Interviewer: The target is a SWIM-type domain-containing protein from Thermofilum, possibly just one domain of it: MRRRDPSRQEVRETLRQAEKLVKDSLETAKTDSLSEAIRQLYQVFPKEQWLERAVTRYLLATVEEQSRHTWLVKGVPELGDKKAYYLVTQVGDKYECSCYNAPFGWTRRKNICTHIAAVMLYKRRRYIDEYISDENNDY

The starting design is a 75-residue minibinder: SNLSEEDLEILIELMEDFRRRMREAMEQGKGLEALADIVEEALGAIDEMGLDDDEEVRMMKEALRELLKALKENQ

Backbone model:
Amino acid sequence: MRRRDPSRQEVRETLRQAEKLVKDSLETAKTDSLSEAIRQLYQVFPKEQWLERAVTRYLLATVEEQSRHTWLVKGVPELGDKKAYYLVTQVGDKYECSCYNAPFGWTRRKNICTHIAAVMLYKRRRYIDEYISDENNDY
Amino acid sequence: SNLSEEDLEILIELMEDFRRRMREAMEQGKGLEALADIVEEALGAIDEMGLDDDEEVRMMKEALRELLKALKENQ
């Protein structure tokens, strides 16, 4: 997990990195676990800009595992977050996020938000990280 | 419109909920910070819907950002 809040410039640069990663994942047949996870998320929520937000949260190292089924996701004000942290939990194949408790949380479709998506990306990288890629370790 | 019927219905309900919350906050005499919080929450909700490809949604978000700036500058 990231120890310090990113600057506005760091967030903007990470958004550009996320845009490239999403584009590459959707346009190529890369077989690494992160690219596959991005394509799977796109099948659930086929909006590139939403997916770029989720990948940005992942790249900023906002996800901290608390237990096997519980994560904290650090809020990023530049992405519209009001809270310092969001709680994501998993029961079976379903995820819940504390961001749904916000005043307009009822608008989330498909029972997924970009905080949950960031956790899904984190989980796939964590379990196979030692075999797949070193590029994501620079954060 | 580039919006699906479902997305349009959610946006309409969101804006009705937003307008109601703003009215209630003003009627209760809440300060500009409380109003700004409501605007920020609405912007965040729209962002999570992933509708930025639609020009009217982008214009709506920009109007909300202008309102937010005005609310914060008068605090």
């Amino acid at each position: 997990m990231r120890r310090r809040d990113p600057s506005r410039q760091e967030v903007r640069e990470t958004l550009r990195q996320a845009e490239k990663l999403v584009k590459d994942s959707l346009e190529t047949a890369k077989t690494d676990s992160l690219s596959e996870a991005i394509r799977q998320l796109y099948q659930v929520f086929p909006k590139e800009q939403w997916l770029e937000r989720a990948v940005t949260r992942y790249l900023l190292a906002t996800v901290e595992e608390q237990s096997r089924h519980t994560w904290l996701v650090k809020g990023v004000p530049e992405l519209g977050d009001k809270k310092a942290y969001y709680l994501v939990t998993q029961v079976g194949d379903k995820y819940e996020c504390s961001c749904y408790n916000a005043p307009f949380g009822w608008t989330r479709r498909k029972n997924i938000c970009t905080h949950i998506a960031a956790v899904m990306l984190y989980k796939r990288r964590r379990y196979i990280d030692e075999y797949i890629s070193d590029e994501n370790n620079d954060y | 419109s580039n919006l699906s019927e479902e997305d349009l219905e959610i946006l309409i309900e969101l804006m009705e909920d937003f307008r109601r919350r703003m009215r209630e906050a003003m009627e209760q005499g809440k300060g500009l910070e409380a109003l700004a919080d409501i605007v920020e929450e609405a912007l965040g909700a729209i962002d999570e819907m992933g509708l930025d490809d639609d020009e009217e949604v982008r214009m709506m978000k920009e109007a909300l950002r202008e309102l937010l700036k005005a609310l914060k500058e008068n605090q």

Where do they meet?

Designer: The binder's first two helices flank a target loop carrying Pro103 and Phe104. Helix 1 also lies against the target's Trp106 and Thr107, while helix 2 reaches its Lys82, Trp50, Arg53 and Thr114. All structures here are computed, and each substitution's effect is inferred from those predictions rather than measured. Every variant is compared with the baseline, the best design so far.

Interviewer: What does p.Ile38Met do to the binder?

Designer: It is predicted to be harmless, with no gain either. Isoleucine and methionine at this helix 2 position both rest against the target's Phe104, so either hydrophobic shape seems to serve. The baseline keeps Ile38.

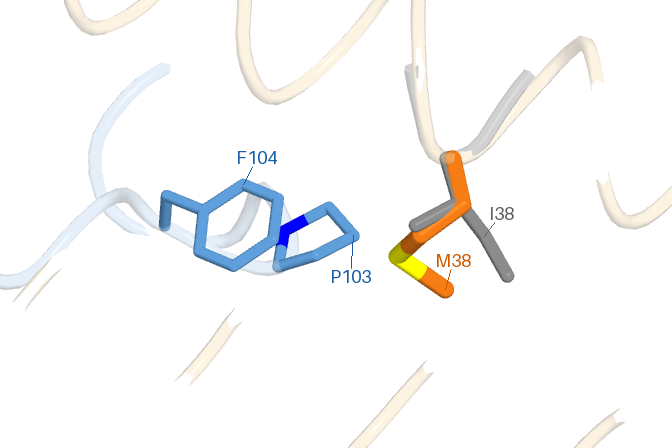
Binder p.Ile38Met beside target Pro103 and Phe104, with the old side chain gray, the new one orange and target residues blue. Only one of the repeated predictions is pictured each time, with dashes for its possible hydrogen bonds; a bond that most other predictions lack is treated as absent in the text.

Interviewer: And p.Glu40Arg with p.Glu48Asp?

Designer: That variant is predicted to bind far more weakly, and has no reliable placement. In helix 2, Glu40 forms a salt bridge with target Lys82. Glu48 forms one with target Arg53, hydrogen-bonds to Trp50 through its own backbone, and hydrogen-bonds to both the backbone and side chain of Thr114. Arginine could repel the lysine and aspartate could fall short, but the effects can't be separated.

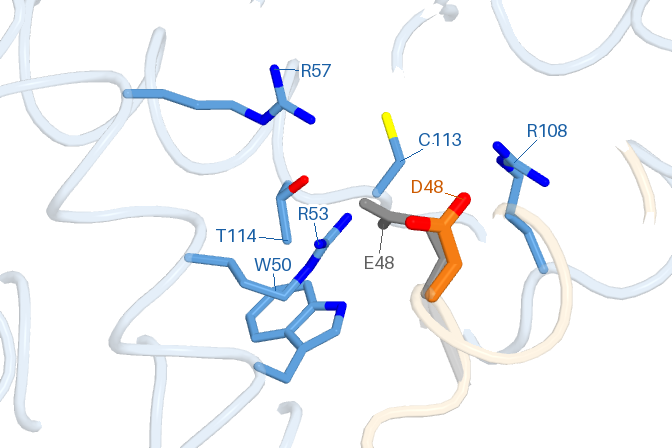
Binder p.Glu48Asp, overlaid on the baseline pose, with target Trp50, Arg53 and Thr114.

Interviewer: What about p.Glu48His alone?

Designer: It is predicted to be very harmful, again leaving the pose uncertain. Histidine lacks the negative charge and probably can't reproduce glutamate's hydrogen bonds to target Thr114. The starting design remains the baseline.

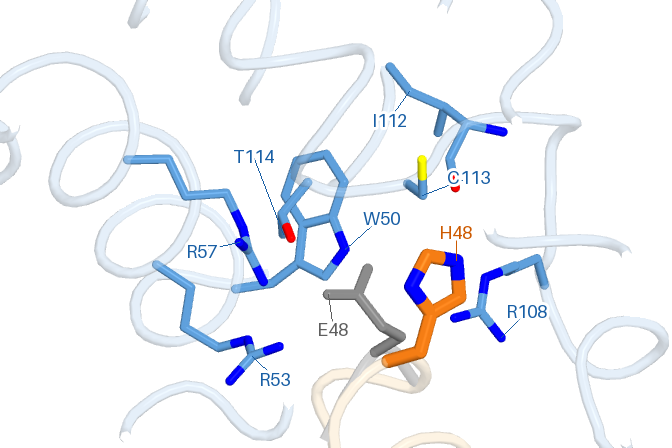
Binder p.Glu48His, overlaid on the baseline pose, with target Trp50, Arg53 and Thr114.

Interviewer: How does p.Ile10Leu fare?

Designer: It is predicted to bind more tightly and becomes the baseline. In helix 1, isoleucine touches the target's Trp106, Thr107 and Arg109. Leucine keeps the first two, and binder Met49 now reaches Thr107 too. Leucine branches farther from the backbone, which may suit both the helix and this surface.

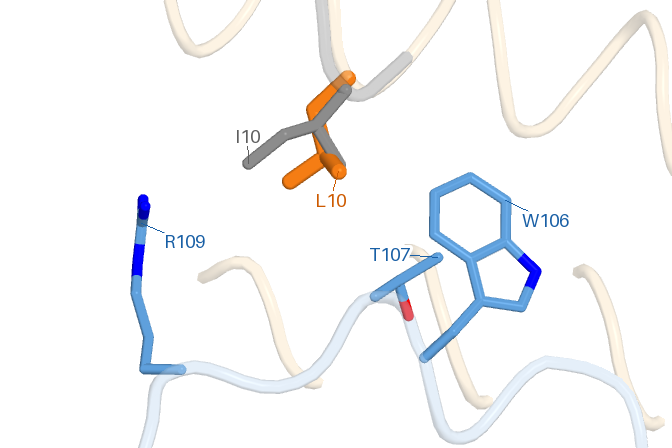
Binder p.Ile10Leu with target Trp106, Thr107 and Arg109.

Interviewer: Suppose p.Leu10Ile is combined with p.Glu13Lys.

Designer: Weaker binding is predicted, so neither stays. Lys13, in helix 1, lies against target Trp106 as glutamate does, but Ile10 loses that ring, and binder Met49 loses Thr107. Undoing the leucine could explain the decline, though lysine's share is unknown.

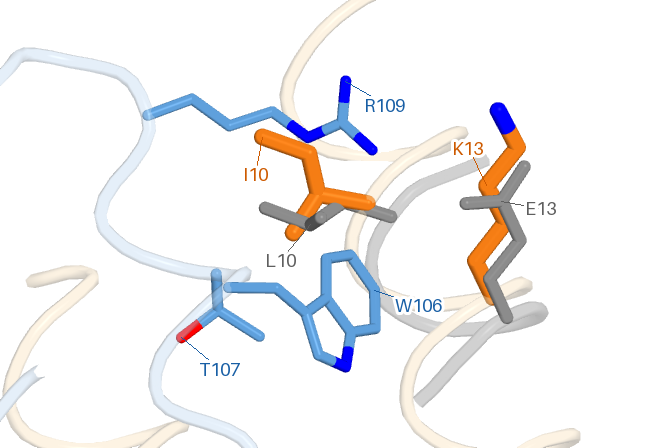
Binder p.Leu10Ile and p.Glu13Lys with target Trp106, Thr107 and Arg109.

Interviewer: What happens with p.Glu6Leu and p.Ile38His?

Designer: The pair is predicted to be very harmful and is dropped. Neither residue at position 6 in helix 1 touches the target consistently. His38 only grazes target Phe104, and binder Glu41 loses a contact with Lys82. A polar ring replacing hydrophobic packing is the likelier cause, although it isn't isolated.

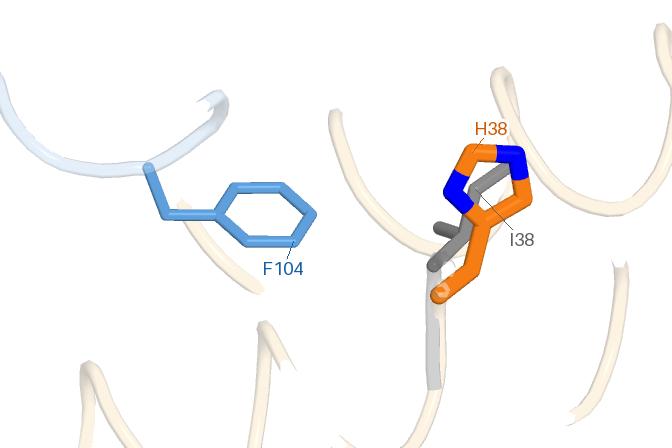
Binder p.Ile38His with target Phe104.

Interviewer: And p.Arg21Tyr?

Designer: This variant is predicted to bind more weakly, so Arg21 stays in helix 1. Both side chains hydrogen-bond to the backbone of target Pro103 and lie against Pro103 and Phe104. Binder Leu14 loses target Thr107, but the contacts offer little explanation beyond that.

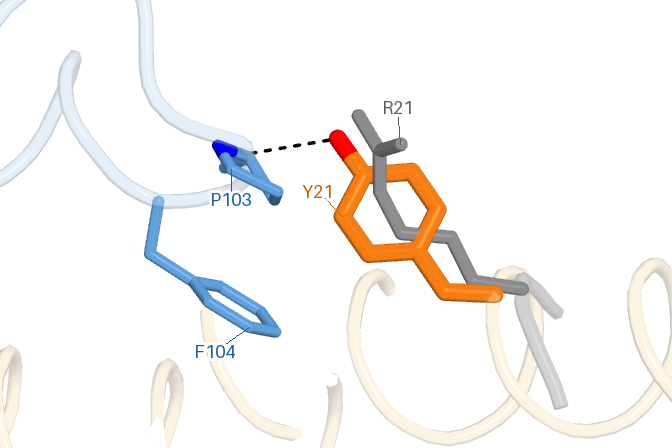
Binder p.Arg21Tyr with target Pro103 and Phe104.

Interviewer: What does p.Ala42Leu bring?

Designer: It is predicted to be harmful and isn't kept. Leucine, like alanine, meets target Phe104 from helix 2, but binder Met49 loses Thr107. The extra bulk may push the helix out of its close fit.

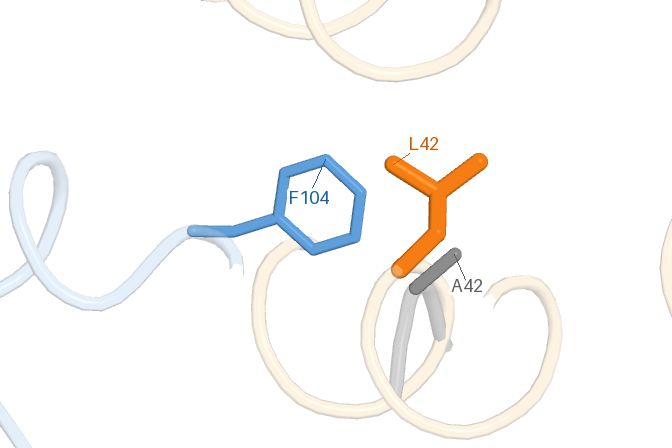
Binder p.Ala42Leu with target Phe104.

Interviewer: How about p.Arg21Ala?

Designer: Much weaker binding is predicted, so arginine remains. Alanine loses the hydrogen bond to target Pro103 and scarcely reaches Phe104, while binder Leu10 loses Thr107. The position appears to need enough length to cover the loop and bond to its backbone.

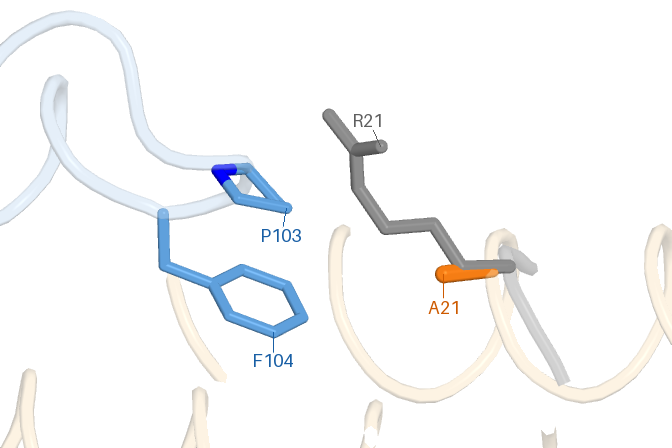
Binder p.Arg21Ala with target Pro103 and Phe104.

Interviewer: What is the prediction for p.Glu48Lys?

Designer: It is predicted to be very harmful, with no dependable pose, and is discarded. Lysine would put a positive charge near the target's Arg53 and Arg108, and its amine can't accept hydrogen bonds from Thr114 as glutamate can.

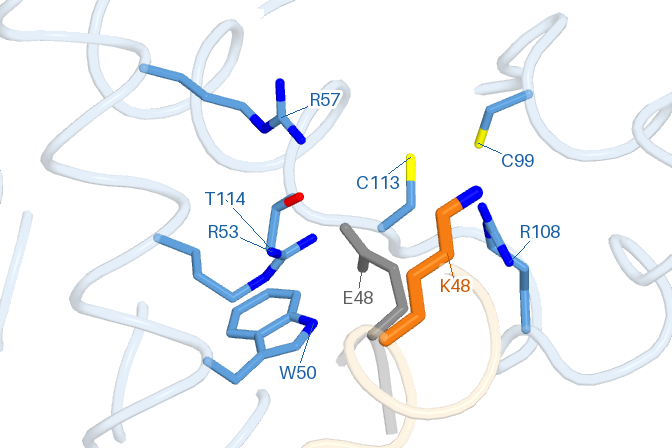
Binder p.Glu48Lys, overlaid on the baseline pose, with target Arg53, Arg108 and Thr114.

Interviewer: And p.Asp47Trp together with p.Glu48Arg?

Designer: This variant is predicted to bind far more weakly, so the baseline stands. Both helix 2 acids, which pair with target Arg53, are gone, and the binder docks differently. Trp47 lies against target residues including Leu41, Met120 and Arg124, while Arg48 forms a salt bridge with target Asp93. These contacts apparently don't make up for the original ones.

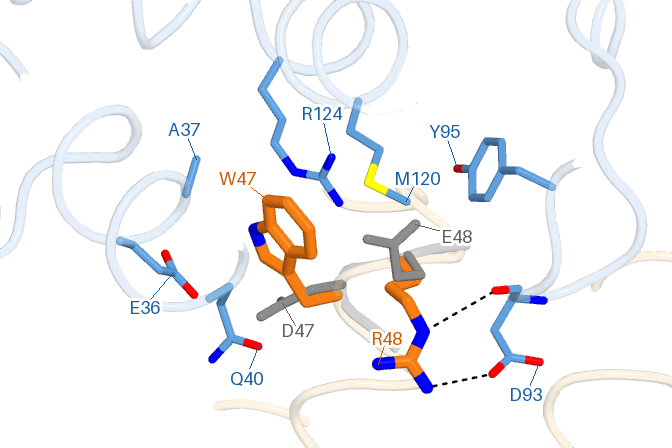
Binder p.Asp47Trp and p.Glu48Arg, with the old binder overlaid on the new pose, near target Asp93, Met120 and Arg124.

Interviewer: What about p.Glu48Leu?

Designer: It is predicted to be very harmful, and the binder's placement becomes uncertain. Leucine offers hydrophobic bulk but neither charge nor side-chain hydrogen bonds, suggesting that glutamate's polar tip is what matters beside target Arg53 and Thr114. Glu48 stays.

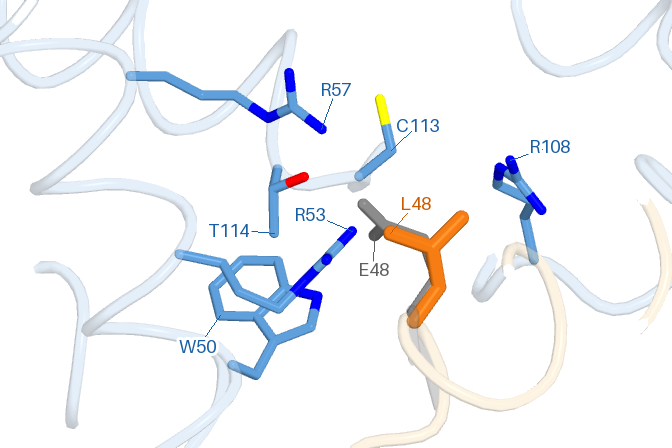
Binder p.Glu48Leu, overlaid on the baseline pose, with target Trp50, Arg53 and Thr114.

Interviewer: How does p.Asp52Arg turn out?

Designer: The variant is predicted to bind much more weakly and is set aside. Asp52, in the loop after helix 2, touches target Gln49, whereas arginine finds no lasting partner. Binder Glu48 gains a salt bridge with target Arg57, but Leu10 loses Thr107. Positive charge probably suits this arginine-rich region poorly.

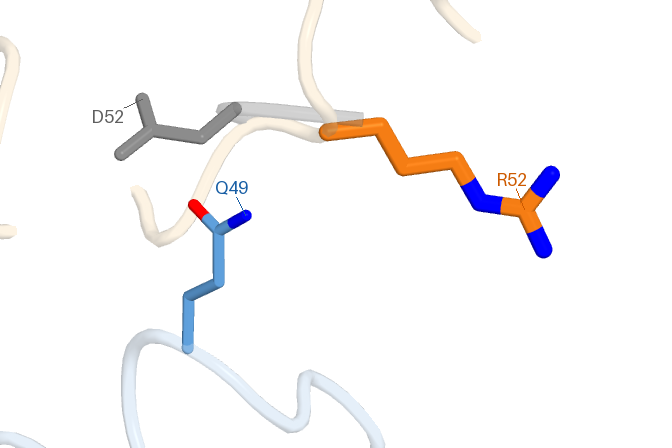
Binder p.Asp52Arg with target Gln49.

Interviewer: And p.Met49Asn?

Designer: It is predicted to be helpful and joins the baseline. Asparagine, at the end of helix 2, keeps methionine's contact with target Thr107 and adds a hydrogen bond to it. Nearby, binder Asp47 gains a backbone hydrogen bond to target Arg53, Asp52 gains a salt bridge with it, and Asp53 reaches target Lys47. These polar gains seem to outweigh binder Leu14 losing Trp106 and Thr107, and Asp37 losing packing against Lys82.

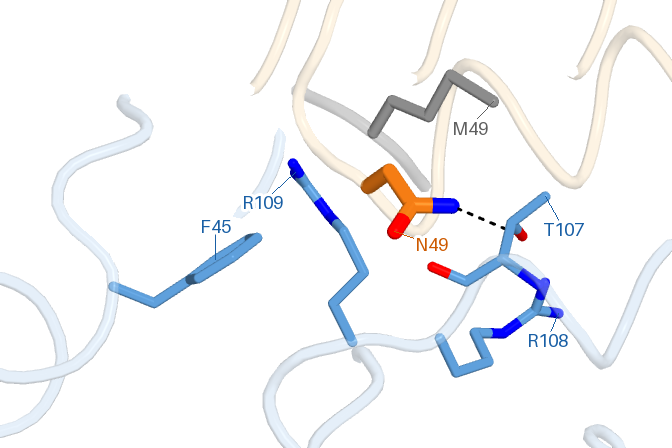
Binder p.Met49Asn with target Phe45, Thr107, Arg108 and Arg109.

Interviewer: What does p.Arg21Tyr do on this baseline?

Designer: Here it is predicted to be harmless, though no better, so Arg21 stays. Tyrosine trades target Pro103 for a hydrogen bond to the Gly105 backbone and lies against Phe104 and Trp106. Binder Leu14 and Phe18 gain Trp106 while Leu10 and Glu13 lose it. The exchanges may cancel, and the same substitution's effect evidently depends on the surrounding sequence.

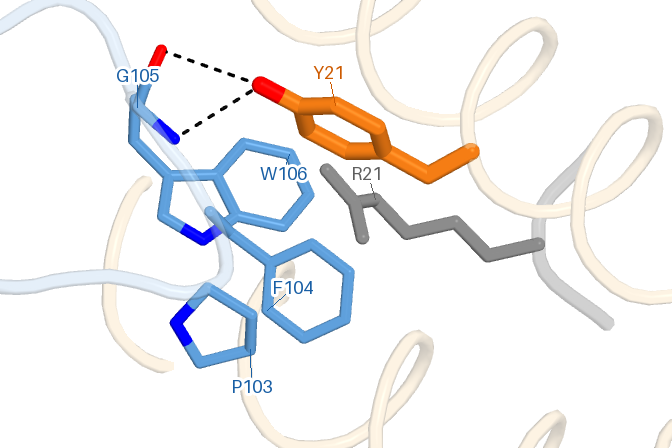
Binder p.Arg21Tyr with target Pro103, Phe104, Gly105 and Trp106.

Interviewer: What about p.Phe18Tyr?

Designer: Predicted binding is about the same. Either ring in helix 1 rests on target Phe104, and the hydroxyl finds no new target partner. The baseline keeps phenylalanine.

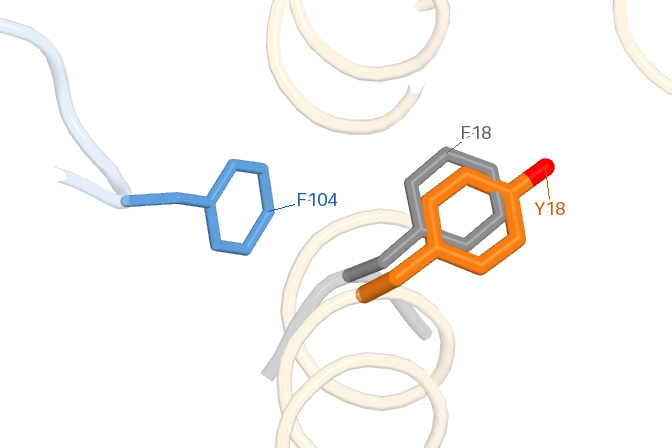
Binder p.Phe18Tyr with target Phe104.

Interviewer: And p.Asp37Trp with p.Ala45His?

Designer: Together they are predicted to be harmful, and neither is kept. In helix 2, Trp37 gives up the salt bridge with target Lys82. His45 leaves Phe104 for Tyr100 and Trp106, hydrogen-bonding to the latter's backbone. Target Trp106 swaps binder Leu10 and Glu13 for Phe18, Arg21 and Ala42, and Leu14 loses Phe104. Either the lost charge pair or the repacking could be responsible.

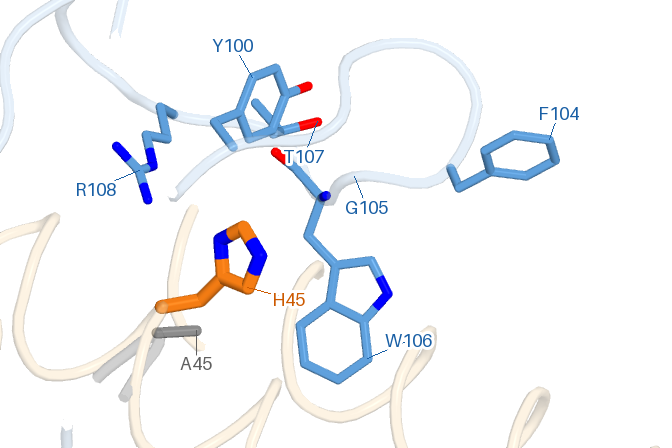
Binder p.Ala45His with target Tyr100, Phe104 and Trp106.

Interviewer: How do p.Glu40Ser and p.Gly44Asn fare?

Designer: This variant is predicted to bind more tightly and becomes the baseline. Ser40 gives up the salt bridge and only brushes target Lys82. Asn44 lightly touches target Gly80 and Arg108, where glycine makes no consistent contact. These contacts don't explain the gain. Replacing glycine might steady helix 2, but neither substitution can be credited alone.

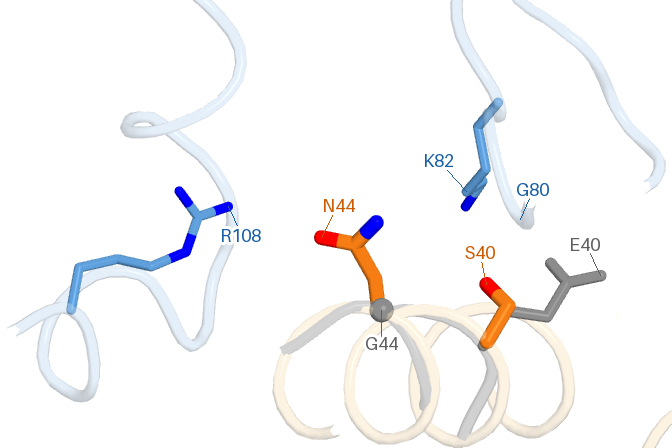
Binder p.Glu40Ser and p.Gly44Asn with target Gly80, Lys82 and Arg108.

Interviewer: Which design is best overall?

Designer: The one carrying p.Ile10Leu, p.Glu40Ser, p.Gly44Asn and p.Met49Asn, which has a confidently modelled interface and is predicted to bind far more tightly than the start: SNLSEEDLELLIELMEDFRRRMREAMEQGKGLEALADIVSEALNAIDENGLDDDEEVRMMKEALRELLKALKENQ

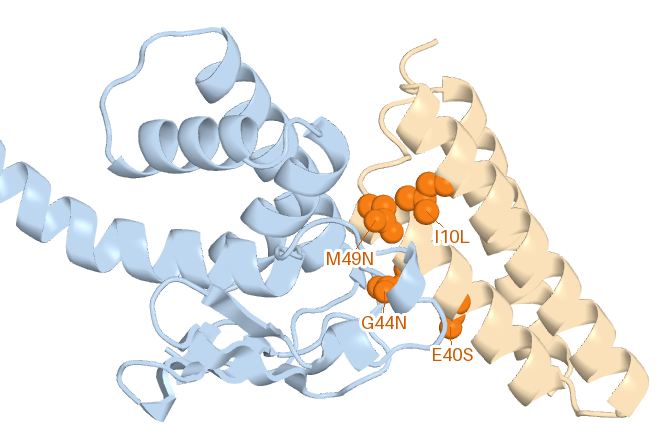
The final complex, with the target pale blue, the binder pale orange and side chains that differ from the start as orange spheres.

Interviewer: So what does this target want from a binder?

Designer: The predictions favor a hydrophobic cradle for target Phe104, built from binder Leu14, Phe18, Ile38, Ala42 and Ala45. Methionine is tolerated at 38 and tyrosine at 18, while 42 does better small. Binder Arg21 supplies length and a hydrogen bond to the loop's backbone, and Leu10, Glu13 and Asp17 cover target Trp106.

They also favor a polar, acidic end to helix 2. Binder Glu48 hydrogen-bonds to target Trp50 and Thr114, and every variant replacing it fares far worse. In the final model, binder Asp47 and Asp52 make the salt bridges with target Arg53, and Asn49 hydrogen-bonds to Thr107. The salt bridge from position 40 appears dispensable, at least alongside Asn44.

The predictions argue against replacing Glu48, putting positive charge at 52, cutting 21 down to alanine or crowding 42, and, less certainly, against a polar residue at 38 or a bulky one at 45.